Interviewer: The target is BEN domain-containing protein 5-like, from Rhipicephalinae: MAPHSGPSKDSLFVKDLLLGIWPKDQLKNRSLQGKRCPRFPDRPAKAPLTPWKVEVMRDCYRRRLQRQGIPETLMPAALKQLNHFVVEKLADLERLAKR

The starting nanobody, numbered sequentially along its chain, is: EVQLQASGGGLVQAGGSLRLSCAASGRTNRIAVMAWFRQAPGKEREFVTAIDKIIESTSYTDSVKGRFTISRDNAKNTVYLEMNSLKPEDTAVYYCATGRQLIDPGEYRPSNFDYWGQGTQVTVSS

The predicted pose of the binder on its target:
Amino acid sequence: MAPHSGPSKDSLFVKDLLLGIWPKDQLKNRSLQGKRCPRFPDRPAKAPLTPWKVEVMRDCYRRRLQRQGIPETLMPAALKQLNHFVVEKLADLERLAKR
Amino acid sequence: EVQLQASGGGLVQAGGSLRLSCAASGRTNRIAVMAWFRQAPGKEREFVTAIDKIIESTSYTDSVKGRFTISRDNAKNTVYLEMNSLKPEDTAVYYCATGRQLIDPGEYRPSNFDYWGQGTQVTVSS
Repeated sequence: MAPHSGPSKDSLFVKDLLLGIWPKDQLKNRSLQGKRCPRFPDRPAKAPLTPWKVEVMRDCYRRRLQRQGIPETLMPAALKQLNHFVVEKLADLERLAKR
Repeated sequence: EVQLQASGGGLVQAGGSLRLSCAASGRTNRIAVMAWFRQAPGKEREFVTAIDKIIESTSYTDSVKGRFTISRDNAKNTVYLEMNSLKPEDTAVYYCATGRQLIDPGEYRPSNFDYWGQGTQVTVSS
């Protein structure tokens, strides 16, 4: 993957990584973990992203953070940011698909 | 938008060695996988080896394991294929290819690759 360093570039890196692992059409109507949205509990849960590919994505992001020098003690918190970027990208794709 | 230039082919006696190179140019930041395929006369293009940038792993078809090694030079956007202990059945045109997406294990088929080089002839004489 291309080098995107720095906090604002973490989001771009993750969004590129997502599209490198899944074709765009396989990201439609999907969620990271397949859990119901707490804001809309009456809606059916979306199918989760393929679990082994999610682990590939997490491993790739972990290696990026390690190359940036993130201490292992901070790694769990830094990895939680991955989830936010993925959820944001999936929501963006949903909005673009309704146009 | 990726251009691939394969080189290093030639004529070699059985048991010999060759090193192929594949230089990538253009939009190389989206390359997820680089691979070598080969096509012998009268046969379909077949998978030889790949290097995955996302998983950071290599794969080889069974007939070349232990004899061929794929490697990558990130600074030059170049992939190499070191071929040792060459056999006449390795005679083929060798093609490099790139893909923009992760390919599932065992699915290194030509249709899963987006950009292709022109090929370089490898001929192994008895």

All structures and outcomes here are computed predictions, without experimental confirmation.

Say whether mutating the binder's glutamine 101 to asparagine raises binding.

Designer: It is predicted to. In the binder's CDR3 loop, Gln101 hydrogen-bonds to the backbone of target Leu19 and rests against Pro23. Asparagine keeps these contacts and also bonds to the backbone of target Trp22, perhaps because the shorter side chain places its amide better. This design becomes the baseline.

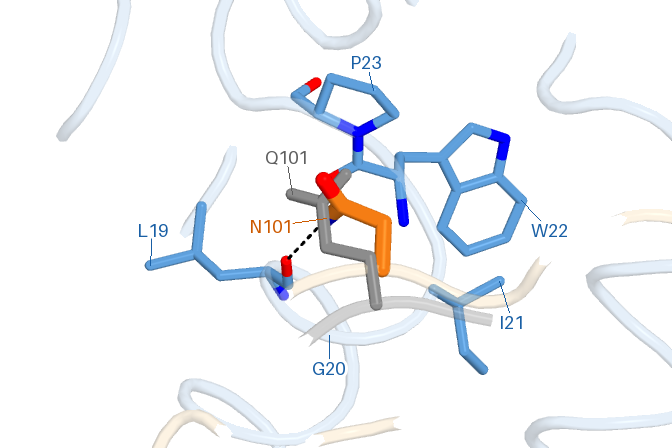
Glutamine 101 to asparagine, with the old side chain gray, the new one orange and target residues Leu19 to Pro23 blue. Throughout, dashed lines are the polar contacts of just the one model drawn; the text follows the consensus of the predictions, so the two can differ.

Interviewer: Would leucine 102 to serine make a stronger or weaker binder?

Designer: Weaker, by prediction. This CDR3 residue keeps its backbone hydrogen bond with target Gly20 but loses its packing against target Ile21, Trp52 and Lys53, while CDR2 contacts rearrange. Serine is probably too small and polar to cover that largely hydrophobic patch. Leucine stays.

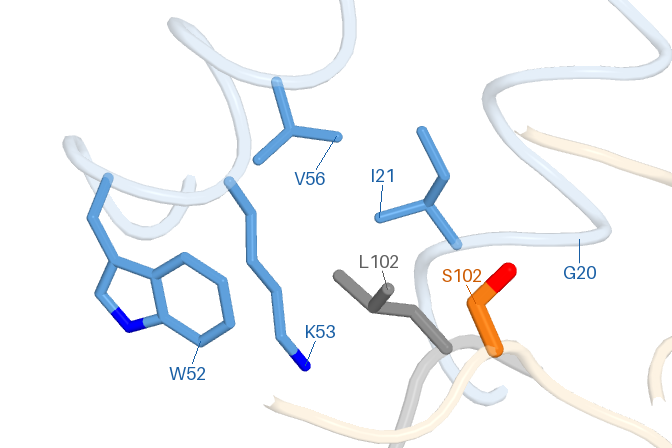
Leucine 102 to serine, beside target Gly20, Ile21, Trp52 and Lys53.

Interviewer: Does the binder gain or lose affinity with aspartate 104 to lysine?

Designer: Neither; predicted affinity is about the same. Either side chain lies against target Trp52, suggesting that charge matters little at this CDR3 position. Hydrogen bonds to target Leu19 and Gly20 disappear elsewhere, without evident cost. The baseline keeps aspartate.

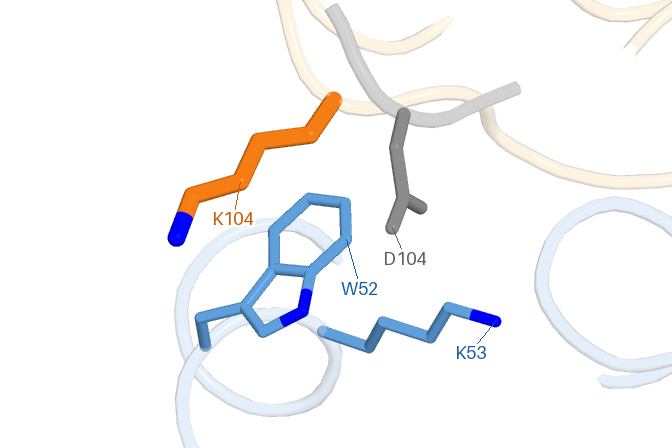
Aspartate 104 to lysine, near target Trp52 and Lys53.

Interviewer: Does a design combining asparagine 29 to glycine, arginine 30 to lysine, isoleucine 54 to valine and proline 105 to serine outperform the baseline?

Designer: No, it is predicted to bind far worse, and is dropped. In the baseline, CDR2's Ile54 nestles against target Leu17, Gly20, Ile21 and Cys60, while the other mutated residues make little or no contact. Valine may underfill that site, but the variant cannot be placed reliably, and no single mutation can be blamed.

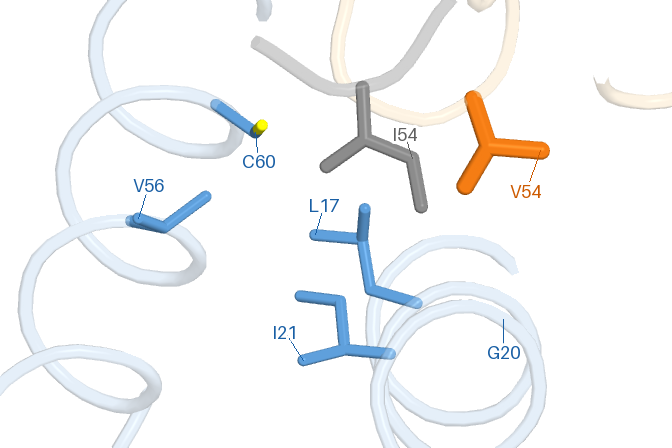
Isoleucine 54 to valine, among target Leu17, Gly20, Ile21 and Cys60.

Interviewer: Choose a label for the binder's arginine 100 to lysine: beneficial, detrimental or neutral.

Designer: Neutral, as modelled. This CDR3 arginine only grazes target Leu19 and Gly20, and lysine grazes Gly20. Exchanging positive side chains at the edge of the interface plausibly changes little. The baseline stands.

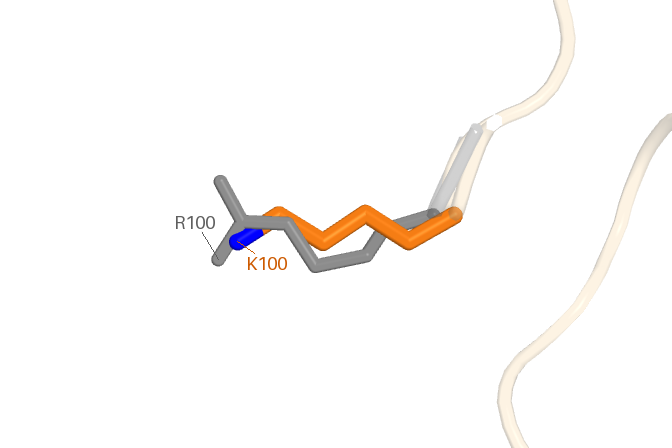
Arginine 100 to lysine, with no target residue close enough to draw.

Interviewer: True or false: a design with glycine 99 to alanine binds about as well as the baseline.

Designer: False; it is predicted to bind better. Neither residue makes lasting contact with the target, and binder Leu102 loses its packing against target Lys53, so the contacts don't explain the gain. Alanine might steady the base of CDR3. It carries forward.

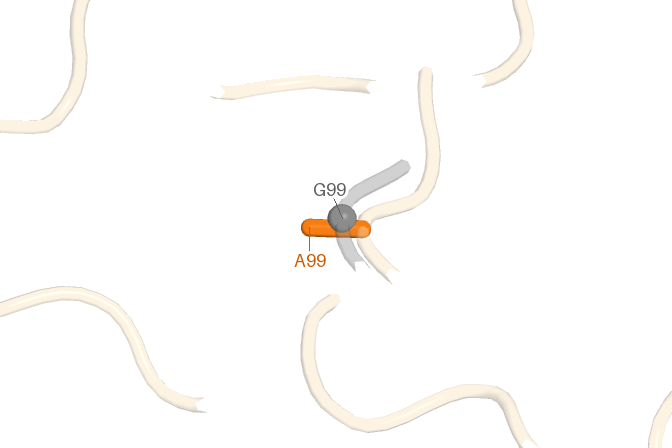
Glycine 99 to alanine, with no target residue near enough to show.

Interviewer: Say whether returning the binder's asparagine 101 to glutamine raises binding.

Designer: It doesn't; predicted binding falls sharply. Asparagine bonds to the backbone of target Leu19 and Trp22, whereas the glutamine design has no dependable placement. The extra methylene may push the amide out of position. Asparagine stays.

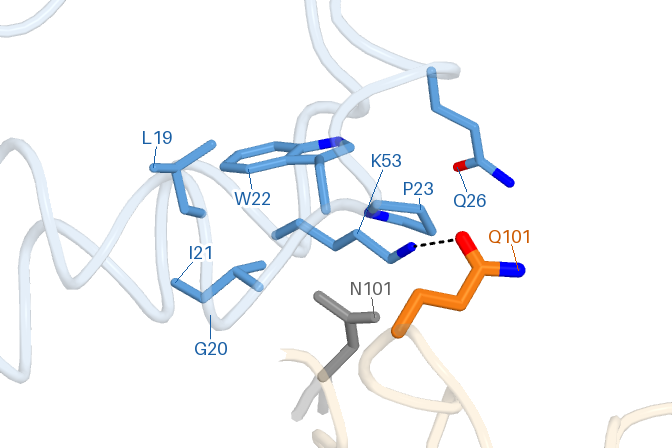
Asparagine 101 to glutamine, beside target Leu19, Trp22 and Pro23.

Interviewer: Would aspartate 104 to glutamate give a stronger or weaker binder?

Designer: Stronger, the prediction suggests. Both residues lean on target Trp52, so the contacts offer no clear reason, though the longer side chain might fit the ring better. Glu104 joins the baseline.

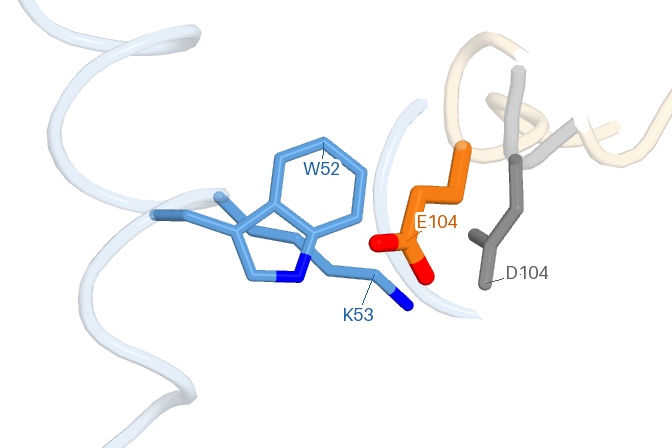
Aspartate 104 to glutamate, near target Trp52 and Lys53.

Interviewer: Tell me whether the binder loses or gains affinity with leucine 102 to arginine.

Designer: It loses a great deal of predicted affinity. Leucine covers target Ile21, Trp52 and Val56, a hydrophobic surface likely to suit a long, charged side chain poorly. The variant's position is too uncertain to assign contacts. Leucine remains.

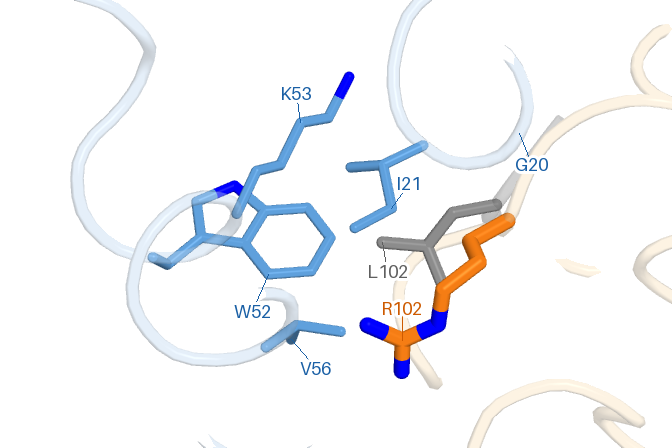
Leucine 102 to arginine, laid onto the earlier design's pose beside target Ile21, Trp52 and Val56.

Interviewer: Is it fair to say that a design with asparagine 101 to serine outperforms the baseline?

Designer: No, its computed binding is far worse. Serine still meets target Pro23, but hydrogen-bonds to target Lys53 instead of the Leu19 and Trp22 backbone. Binder Ile54 and Glu56 also lose their hold on target Arg63. Serine seems unable to bridge the backbone as the amide does, so asparagine is kept.

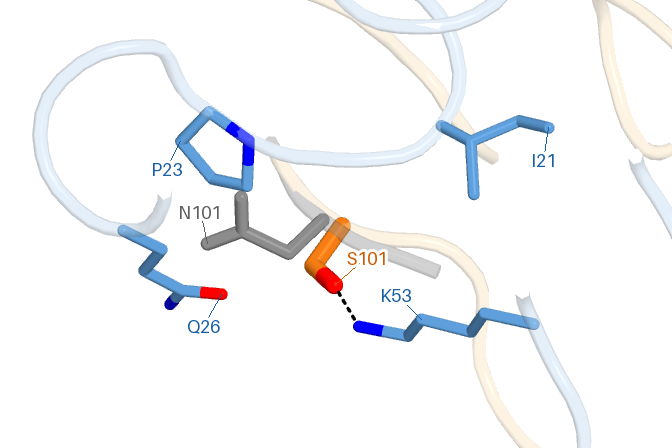
Asparagine 101 to serine, with the old binder laid onto the new pose near target Pro23 and Lys53.

Interviewer: Take these binder mutations together: alanine 32 to valine, isoleucine 55 to threonine, serine 57 to threonine and arginine 100 to lysine. Beneficial, detrimental or neutral?

Designer: Beneficial, by prediction. In CDR1, Val32 presses against target Gly20, which alanine only brushes. In CDR2, Thr55 keeps the contact with target Val56, Thr57 has no lasting partner, and Ile54 gains packing against target Leu17. Binder Lys100 stays peripheral. Closer packing may help, but no mutation can take the credit alone. All four carry forward.

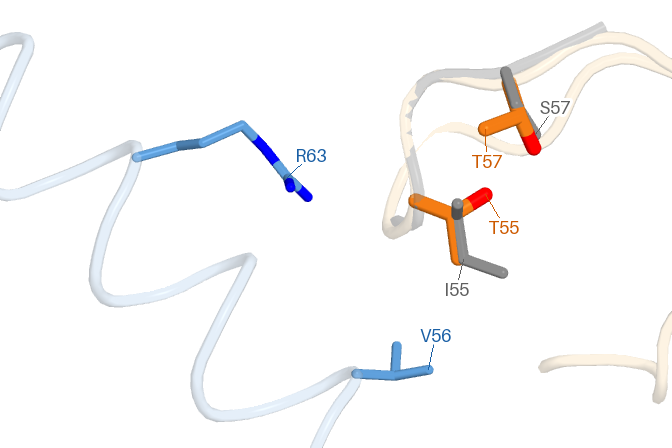
Isoleucine 55 to threonine and serine 57 to threonine, with target Val56 and Arg63.

Interviewer: True or false: a design with valine 32 to alanine, threonine 55 to isoleucine, asparagine 101 to histidine and glutamate 104 to proline roughly matches the baseline.

Designer: False; it is expected to bind far worse. Ala32 nearly loses touch with target Gly20. His101 keeps the bond to target Leu19 and lies against Gly20, Trp22 and Pro23, but lacks the Trp22 hydrogen bond. Ile55 and Pro104 still meet target Val56 and Trp52, respectively. The losses may matter, though the mutations' effects can't be separated. None is kept.

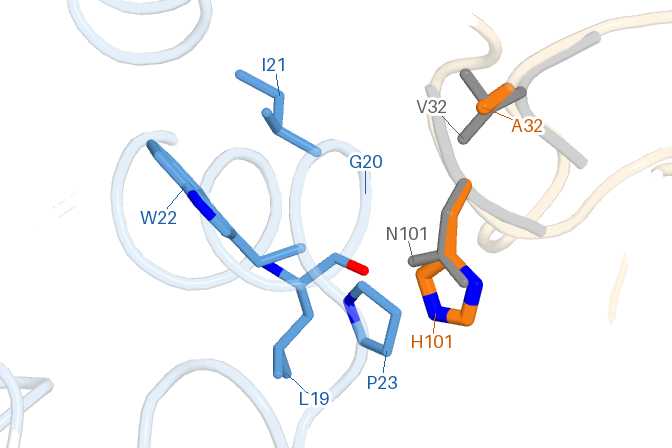
Asparagine 101 to histidine and valine 32 to alanine, along target Leu19 to Pro23.

Interviewer: Say whether the binder's isoleucine 54 to leucine raises binding.

Designer: It doesn't; modelled binding drops steeply. Leucine retains the contact with target Gly20 and the backbone hydrogen bond to Arg63, but loses Leu17, Ile21 and Cys60. These side chains are equal in size, so the position of the branch probably decides the fit. Isoleucine stays.

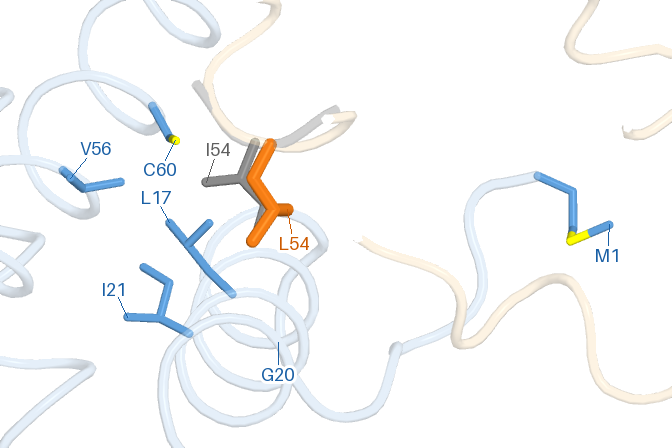
Isoleucine 54 to leucine, among target Leu17, Gly20, Ile21 and Cys60.

Interviewer: On the current baseline, would asparagine 101 to glutamine make a stronger or weaker candidate?

Designer: Much weaker, as predicted. The binder shifts, and Gln101 holds none of asparagine's contacts. Binder Val32 leaves target Gly20, and binder Ile54 leaves target Leu17 and Ile21. New contacts from binder Thr55 to target Cys60 and Arg63 apparently don't compensate. The baseline is unchanged.

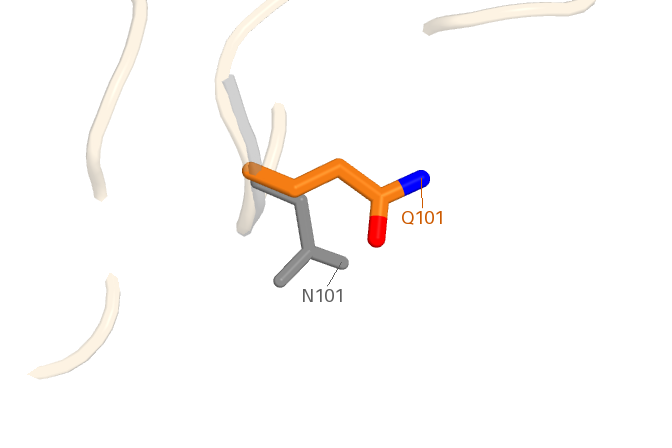
Asparagine 101 to glutamine, with the old binder laid onto the new pose and no target residue close enough to draw.

Interviewer: Does the binder lose or gain affinity with glutamate 56 to tyrosine?

Designer: It suffers a large predicted loss. This CDR2 glutamate rests against target Arg63 and forms salt bridges with Arg63 and Arg67. Uncharged tyrosine finds no stable contact, which suggests that this positive patch needs a negative partner. Glutamate remains.

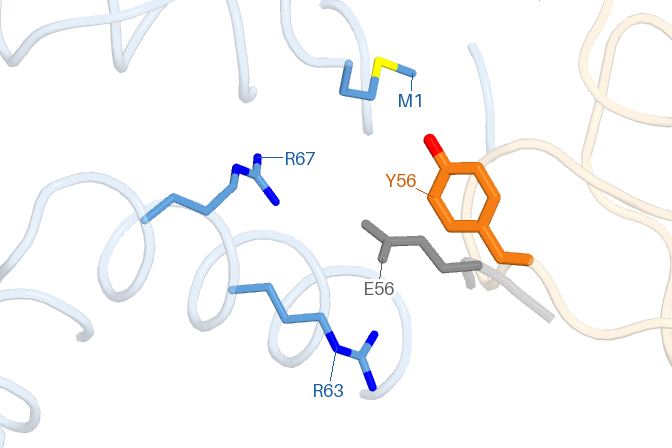
Glutamate 56 to tyrosine, near target Arg63 and Arg67.

Interviewer: Does a design with isoleucine 54 to leucine, threonine 55 to valine, leucine 102 to isoleucine and isoleucine 103 to valine outperform the baseline?

Designer: No, it is predicted to underperform. Leu54 again loses target Leu17, Ile21 and Cys60, and Val55 only skims target Val56 and Arg63. Ile102 preserves leucine's contacts, and position 103 still just grazes target Trp52. Leu54 is the likely cause, given its effect alone, although the contacts don't explain why this loss is milder. The design is set aside.

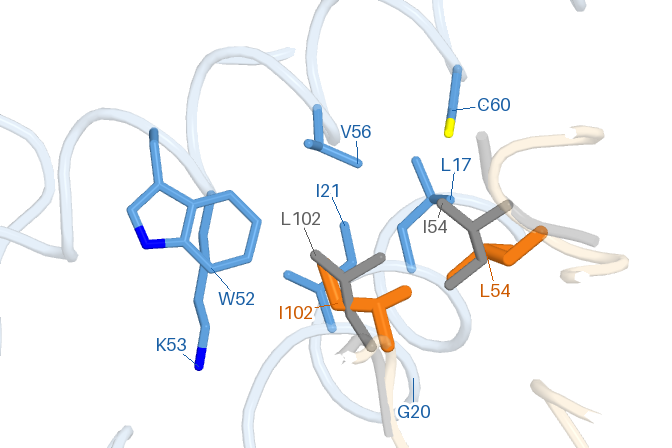
Isoleucine 54 to leucine and leucine 102 to isoleucine, with target Leu17, Ile21, Trp52 and Cys60.

Interviewer: Label this binder combination beneficial, detrimental or neutral: arginine 30 to asparagine, lysine 53 to tyrosine, isoleucine 54 to histidine and proline 105 to phenylalanine.

Designer: Strongly detrimental to predicted binding. In the baseline, binder Arg30, Lys53 and Pro105 touch target Leu19, Met1 and Trp52, respectively, while Ile54 fills its hydrophobic site. Polar histidine may fit poorly there, but with several mutations and no trustworthy pose, the cause is unresolved. None carries forward.

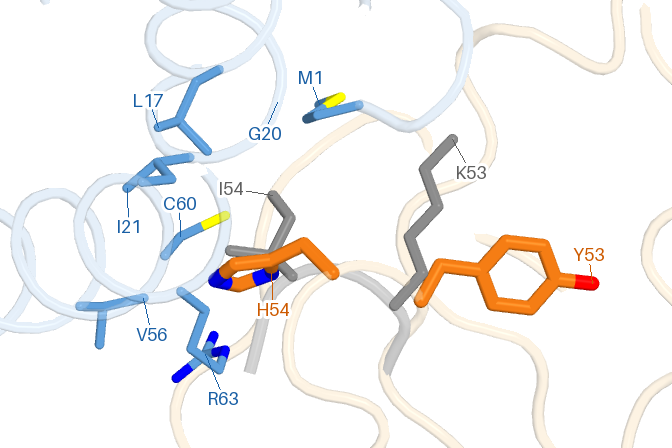
Isoleucine 54 to histidine and lysine 53 to tyrosine, laid onto the earlier design's pose near target Met1, Leu17, Ile21 and Cys60.

Interviewer: Which design is best overall?

Designer: The one carrying Val32, Thr55, Thr57, Ala99, Lys100, Asn101 and Glu104. It has a confidently modelled interface and is predicted to bind far better than the start: EVQLQASGGGLVQAGGSLRLSCAASGRTNRIVVMAWFRQAPGKEREFVTAIDKITETTSYTDSVKGRFTISRDNAKNTVYLEMNSLKPEDTAVYYCATAKNLIEPGEYRPSNFDYWGQGTQVTVSS

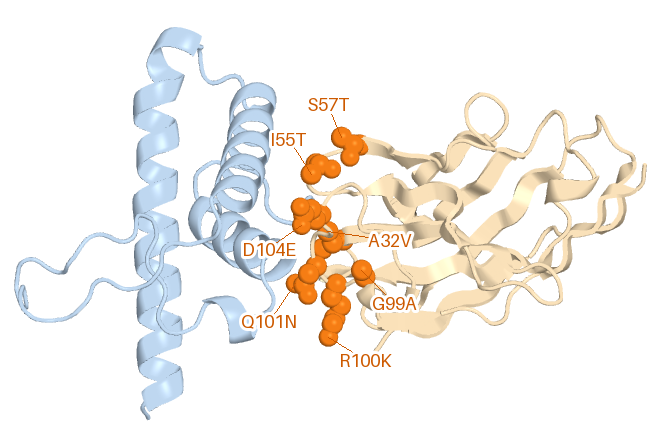
The final complex, with the target pale blue, the binder pale orange and side chains that differ from the start as orange spheres.

Interviewer: What does this target want from a binder?

Designer: The predictions favor an interface carried by binder positions 54, 56, 101 and 102. Position 54 needs isoleucine's shape against target Leu17, Gly20, Ile21 and Cys60, and 56 needs an acidic side chain facing target Arg63 and Arg67. Position 101 needs asparagine's short amide for the backbone of target Leu19 and Trp22, while 102 needs a hydrophobic side chain like leucine over target Ile21, Trp52 and Val56.

Around these, they favor alanine at binder position 99 and glutamate at 104. They argue against leucine at 54, tyrosine at 56, glutamine or serine at 101, and small polar or charged residues at 102.